# Side-chain replacements in an antibody Fv against terminase small subunit

The target was terminase small subunit: MSKSKRTKKARLEKYDLIEKDLKDQLAKLNKYGQFYDDLVDHTVFLFKLKDTLEDDIIKNGLRIQVTTGNGFKKDTSNESVKSLITVSSQILRVLKELNVSLPDDFDDYEEDDYT

The starting Fv, numbered sequentially along each chain, was: VH: QVQLQESGAELVRPGASVKLSCKASGYTFTSDKMNWVKQRPGQGLEWIGNIDLSSGYTNYNQKFKDKATLTVDKSSNTAYIQLSSPTSEDSAVYYCTRKNNFVNYWGQGTTLTVSA VL: DIQLTQSPALMSASPGEKVTMTCSASSSIIDIYWYQQKPRSSPKPWIYLADDLVSGVPARFSGSGSGTSYSLTISSMEAEDAATYYCQQDYLLPATFGGGTKLELK

Here is the predicted structure of the unmutated complex.
């Protein structure tokens, strides 16, 4: 099996695991119904979009060359960079609204020791 | 071994609600999702939706959200599709499918005929 | 919704000919499934992960493609290969199928 195939399999499995984890966390919060089902589906969609945008940036770089109407070449930003920032922000917002980003007892940590 | 056993052929009158079943057997499925697919004679395949057999969680194709209701009986590992107010356009073969190790396995199909 | 367009809708091949059919997606996807269906039978899984053969599928079959462009190839047509072939994606819901390619023995 090629490295590309292993990455593809792992990514497909990741989406299933994210979905399961979100549903498990929502169940622990006693959050059931179509609204939460839709938010879980939307979150998984955002993760798929994030991975697609990252792939585009890795392949094509942060700046791309476009040809103007006159045939001249011009460098411009890869649109995927701005889209990736937006998608990443939306993922964090949805996870915050679902209250699934941290375990219930996570605030046990004291103010920090950095290493 | 993956096995999906669907209920037998149905003949119903227009408007008479009908419920089809799909029993999953074999402990080798890697997905908890049971999908339903419609195929009209001489037509292509349409995904209706799926249901999580462990939780009852559903996803519907928007086209079918007012036609189909997916349910599960966890104790018998059986999924159901109920079709409301059937018309001649609902006459089709209905398949259940379930994924095992990246492969989608299909039941034998249930033929539904809605009489004129 | 991701639309899958299969081409051609109908084709014929003589025994021994190479057969290639395509499935084009309206937006980039990660994977595609192929099914073989004969009359009065359920679709049979044939190819998964774009290019992996399901157990029992003859080695003359192959799949390829990525992104928006995928294909199924039969290196040498045999009579038993006459069937309708469907592609499917389930990367983005709703899951969708191509319209099918009917392959006939010439």

No measurements were involved here, and every structure and outcome is a computed prediction.

## 1. Light L92G

The first candidate removed the side chain of light L92, a CDR-L3 leucine that rested against target F45. The predicted effect on binding was detrimental, and the starting design remained the reference.

The candidate could not be placed reliably on the target, so there were no new contacts to inspect. Glycine has nothing with which to cover an aromatic ring, and it makes a loop more flexible. Either could have contributed.

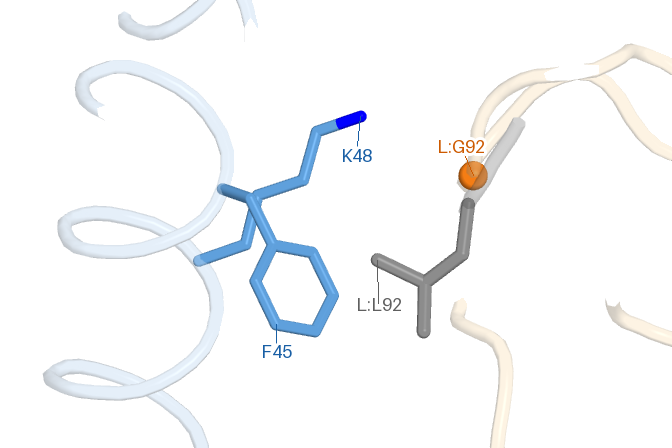
Light L92G near target F45 and K48, with the old side chain in gray, the new one in orange and target residues in blue. In every panel, a dashed line is a polar contact in that particular model; a bond that most other predictions lack is treated as absent in the text.

## 2. Light L92D

The same leucine beside target F45 was next replaced with aspartate. The prediction was a much worse binder, and the leucine stayed.

Again the binding mode was uncertain. Aspartate branches much as leucine does, but its charged end needs water or polar partners, and the face of a phenylalanine offers neither. Together with the glycine result, this suggested that the position needed nonpolar bulk.

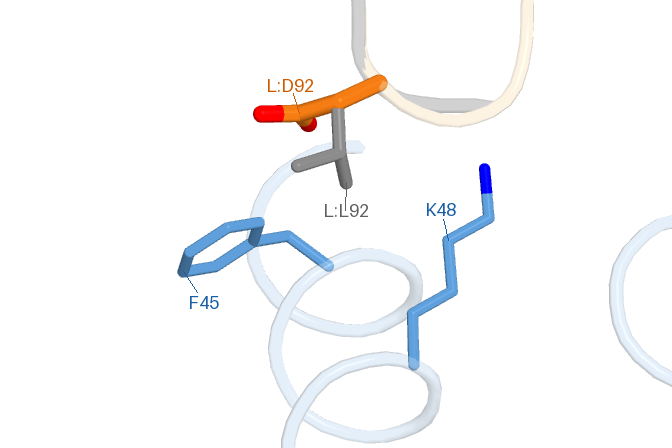
Light L92D laid onto the earlier design's pose, with target F45 and K48.

## 3. Light D52R

Light D52, in CDR-L2, lay against target K5 and formed a salt bridge with it. With arginine in its place, the Fv was predicted to bind far more loosely, so the replacement was dropped.

No dependable structure of the complex emerged. The likely trouble was that reversing the charge removed the salt bridge and brought a cation up to the target's lysine-rich N-terminal stretch.

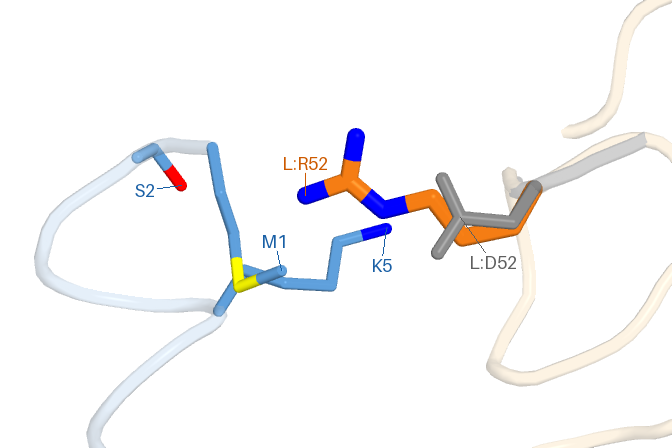
Light D52R superposed on the earlier design's pose, with target M1, S2 and K5.

## 4. Light D52G

This candidate put glycine in place of the same aspartate, the partner of target K5. It came out as likely to bind much more weakly than the reference and was set aside.

Its position on the target was also unresolved. Glycine adds neither positive charge nor bulk, so repulsion and crowding could not account for both results at this position. Loss of the aspartate itself was the simpler explanation.

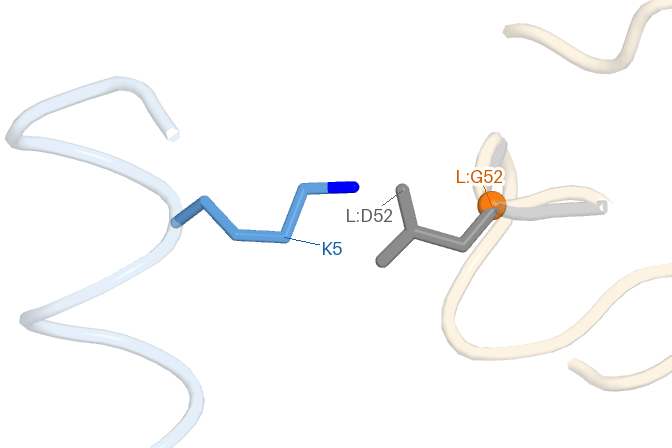
Light D52G overlaid on the earlier design's pose, with target K5.

## 5. Light Y91L

Light Y91, in CDR-L3, sat against target Y15 and K48 and made hydrogen bonds to K48 and T52, some involving backbone atoms. Replacing it with leucine was predicted to be strongly detrimental, and the tyrosine was kept.

The modelling did not settle on a bound arrangement. Leucine is hydrophobic, but it is shorter than tyrosine and lacks both the flat ring and the hydroxyl. This candidate alone could not show which loss mattered most.

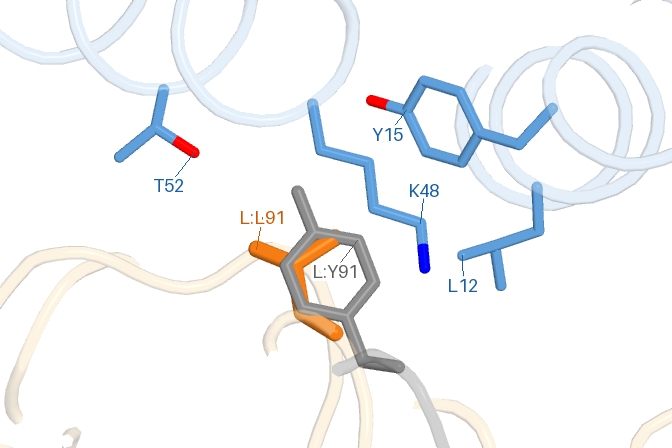
Light Y91L with target L12, Y15, K48 and T52.

## 6. Light L93N

Light L93, also in CDR-L3, had no consistent contact with the target and was changed to asparagine. This gave a better predicted binder, which became the reference.

The new amide formed a hydrogen bond to target D41. Elsewhere, heavy D52 gained a salt bridge and heavy S54 a hydrogen bond, both to target K20. Heavy K33 lost its close like-charge approach to target K23, while light Y91 lost contact with target Y15. Giving a carboxylate a hydrogen-bond donor probably helped, though the wider shifts may have shared in the gain.

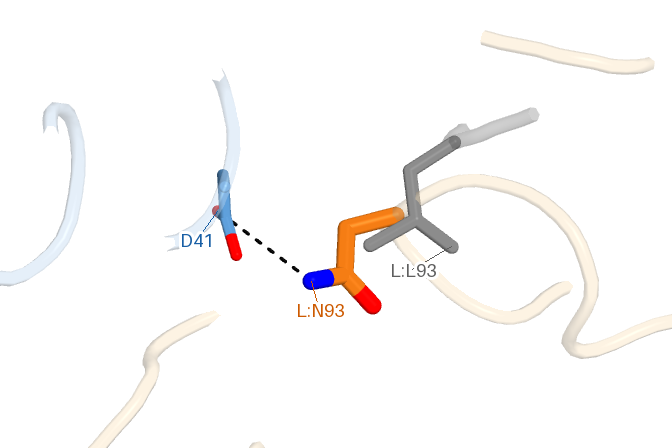
Light L93N with target D41.

## 7. Light L49Q

In the new reference, light L49 of CDR-L2 nestled against target K5 and K9. Once it became glutamine, the modelled Fv bound far more loosely, and the candidate was discarded.

There was no trustworthy pose to examine. A lysine is charged only at its tip, and the methylene chain beneath offers a nonpolar surface. Leucine probably suited those chains better than a polar amide did.

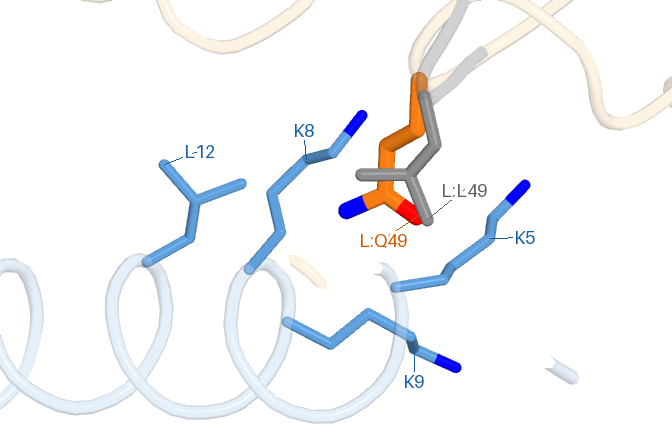
Light L49Q laid onto the earlier design's pose, with target K5, K8, K9 and L12.

## 8. Light Y91F

Light Y91 now leaned on target K48 and shared a backbone hydrogen bond with it. Phenylalanine kept the ring and removed the hydroxyl. The candidate's predicted binding was weaker than that of the reference, so it was not carried forward.

Both K48 contacts survived, and light L49 picked up target K8, but heavy D52 and S54 lost their bonds to target K20. The local contacts did not explain the decline. Since phenylalanine cost less than leucine had, albeit in a different background, both ring and hydroxyl may have contributed.

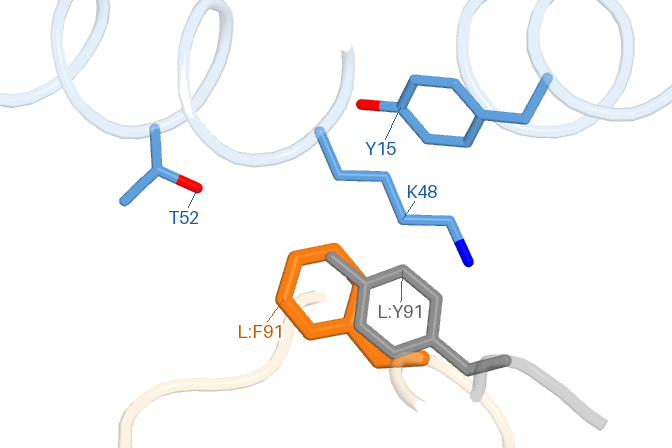
Light Y91F with target Y15, K48 and T52.

## 9. Light and heavy context unchanged, heavy N59R

Heavy N59, in CDR-H2, only grazed target D41 and was replaced with arginine. The computed effect was inconsequential, and the reference stood.

The arginine did form a salt bridge with D41. An ion pair has to repay the cost of shedding water and restraining a long side chain, which may have cancelled the benefit. Target D41 also already had a partner in light N93.

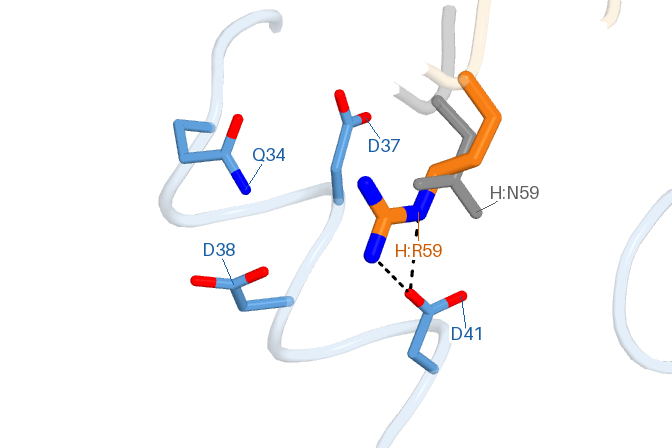
Heavy N59R with target Q34, D37, D38 and D41.

## 10. Light D52K

Light D52, still salt-bridged to target K5, was changed to lysine. The result was a far worse predicted binder, and the aspartate was retained.

As with arginine and glycine, the complex could not be modelled with any certainty. All three removed the carboxylate that paired with K5, and lysine presumably added like-charge repulsion as well.

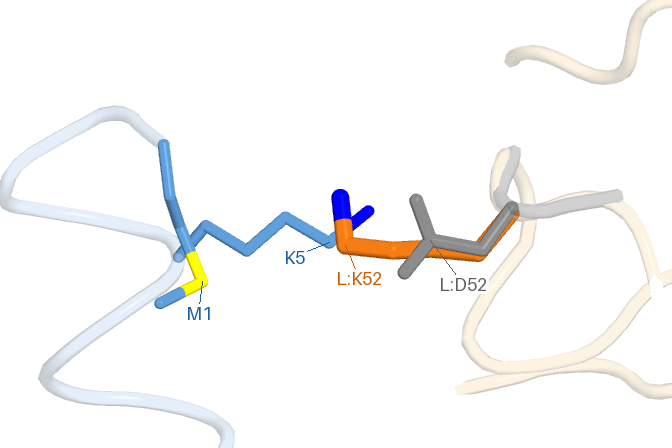
Light D52K superposed on the earlier design's pose, with target M1 and K5.

## 11. Heavy Y57F

Heavy Y57, in CDR-H2, lay against target K23 and A27. With phenylalanine there, the Fv was predicted to bind more tightly, and this candidate took over as the reference.

The ring kept those contacts and also reached target L26, Y32 and Y36. Nearby, heavy D52 came against target K23, and heavy T58 gained a hydrogen bond to target D37. Without a hydroxyl to satisfy, the ring could probably settle further into this largely nonpolar patch. The same replacement had gone the other way at light 91, so a hydroxyl's value evidently depended on its surroundings.

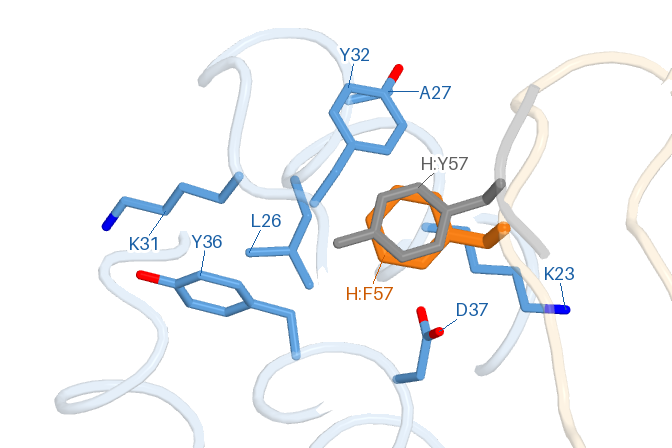
Heavy Y57F with target K23, L26, A27, K31, Y32, Y36 and D37.

## 12. Heavy S55H

Heavy S55, in the same loop, had a backbone hydrogen bond with target Y32 and was replaced with histidine. The prediction put this candidate ahead of the reference in binding, and it was adopted.

Histidine rested on target K23 and A27 and hydrogen-bonded to target D24, in place of the Y32 bond. Heavy D32 and S54 lost their links to target K20, and heavy K33 lost a salt bridge to target D16. An imidazole offers both a flat surface and polar nitrogens, and its fit to this mixed patch apparently outweighed those losses.

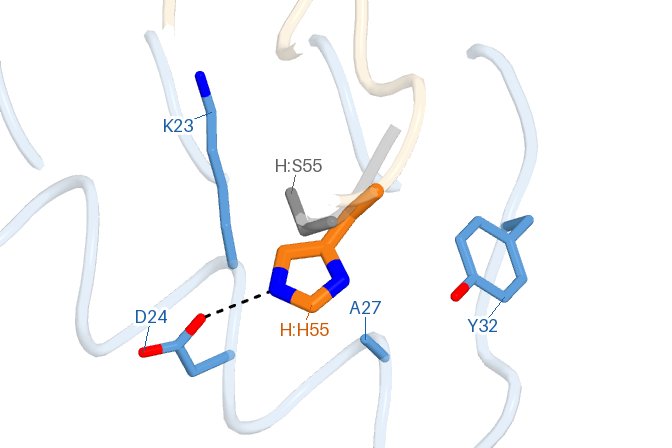
Heavy S55H with target K23, D24, A27 and Y32.

## 13. Light D51S

Light D51, like its neighbour light D52, formed a salt bridge with target K5. Changing it to serine was predicted to make little difference, and the reference was unchanged.

Serine hydrogen-bonded to K5, while light L49 lost its contact with that lysine. A neutral polar partner seemed sufficient here, perhaps because light D52 still supplied a negative charge.

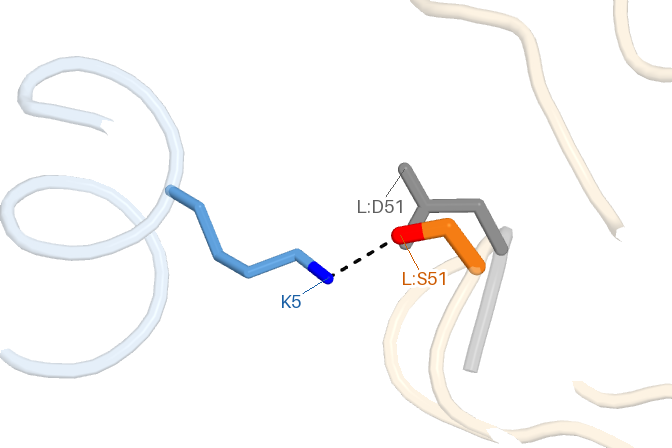
Light D51S with target K5.

## 14. Light L92I

Light L92, still against target F45, was exchanged for its isomer isoleucine. The prediction showed essentially no change in binding, so leucine remained.

Isoleucine kept the F45 contact, although light I30 lost touch with target R11. Set beside glycine and aspartate, this suggested that hydrophobic bulk mattered more than exact branching.

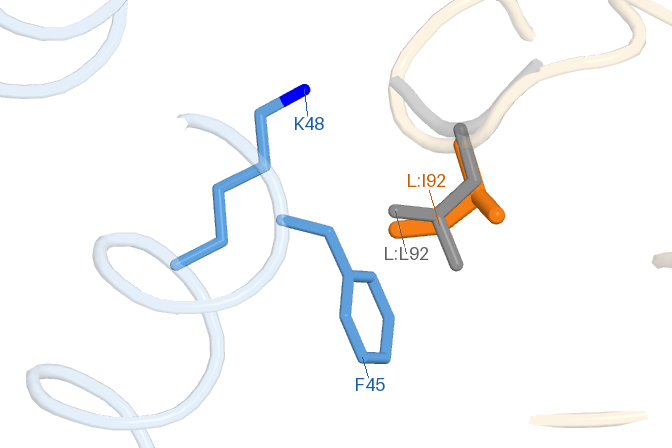
Light L92I with target F45 and K48.

## 15. Light D52L

This candidate replaced light D52, the salt-bridge partner of target K5, with leucine. The Fv was then expected to bind far more loosely, and the replacement was rejected.

Leucine only brushed K5. Light L49 lost that lysine too, and light I30 lost target K8 and R11. A new salt bridge between heavy D52 and target K23 did not compensate. Similar shape without the charge was evidently not enough, and the light D52 carboxylate may have helped hold this end of the target against the light chain.

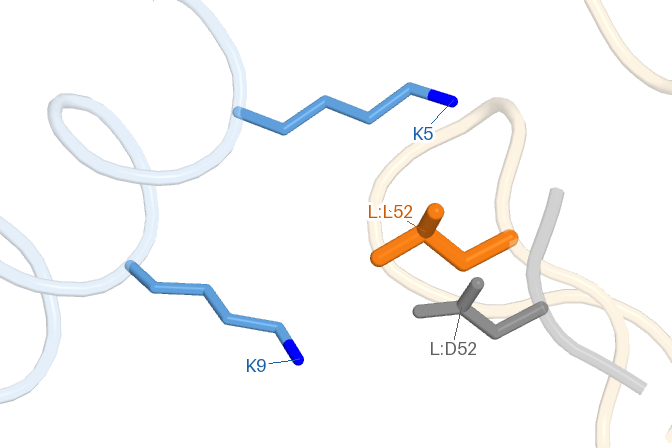
Light D52L with target K5 and K9.

## 16. Light D31V

Light D31, in CDR-L1, sat against target L12 and was changed to valine. Its predicted binding was on par with the reference, and it was not adopted.

Valine made only glancing contact with target K8 and L12. A nonpolar side chain might seem the natural neighbour for a leucine, but this one probably covered too little surface to matter.

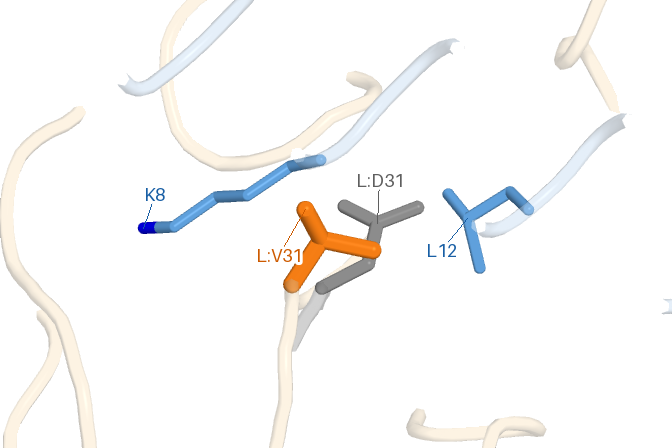
Light D31V with target K8 and L12.

## The resulting design

The best design overall was candidate 12, carrying light L93N + heavy Y57F + heavy S55H. It was predicted to bind far better than the starting Fv, with a confidently modelled interface.

Its sequence was: VH: QVQLQESGAELVRPGASVKLSCKASGYTFTSDKMNWVKQRPGQGLEWIGNIDLSHGFTNYNQKFKDKATLTVDKSSNTAYIQLSSPTSEDSAVYYCTRKNNFVNYWGQGTTLTVSA VL: DIQLTQSPALMSASPGEKVTMTCSASSSIIDIYWYQQKPRSSPKPWIYLADDLVSGVPARFSGSGSGTSYSLTISSMEAEDAATYYCQQDYLNPATFGGGTKLELK

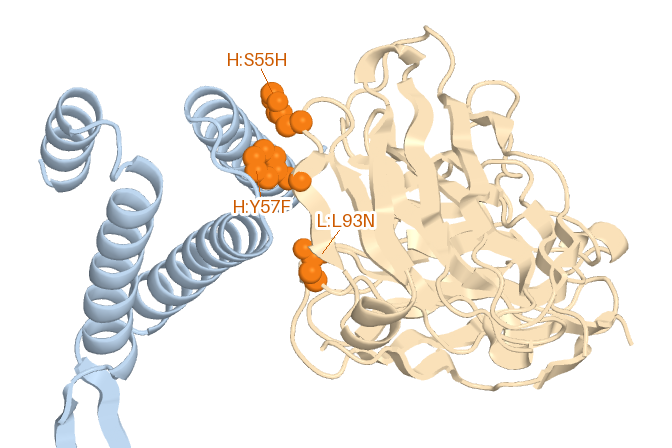
The whole final complex, with the target in pale blue, the binder in pale orange and the side chains that differ from the start as orange spheres.

## What the predictions favored against this target

On the light chain, the predictions favored aspartate at 52 to pair with target K5, leucine at 49 against the K5 and K9 side chains, and tyrosine at 91 beside K48. Light 92 needed a hydrophobe such as leucine or isoleucine on target F45, and light 93 benefited from an amide able to bond to target D41.

On the heavy chain, they favored phenylalanine at 57 in the patch around target K23, L26 and Y32, and histidine at 55 to cover K23 and A27 while bonding to D24. Heavy F102 and light I30 flanked target L12, and heavy K33 paired with target E19, but none was varied, so their preferences remained untested.

Light D51S, light D31V and heavy N59R were tolerated without gain, so even a new salt bridge was no guarantee of tighter predicted binding. The changes to avoid were removing or reversing the charge at light 52, making light 49 polar, putting glycine or aspartate at light 92, and stripping the hydroxyl or ring from light 91.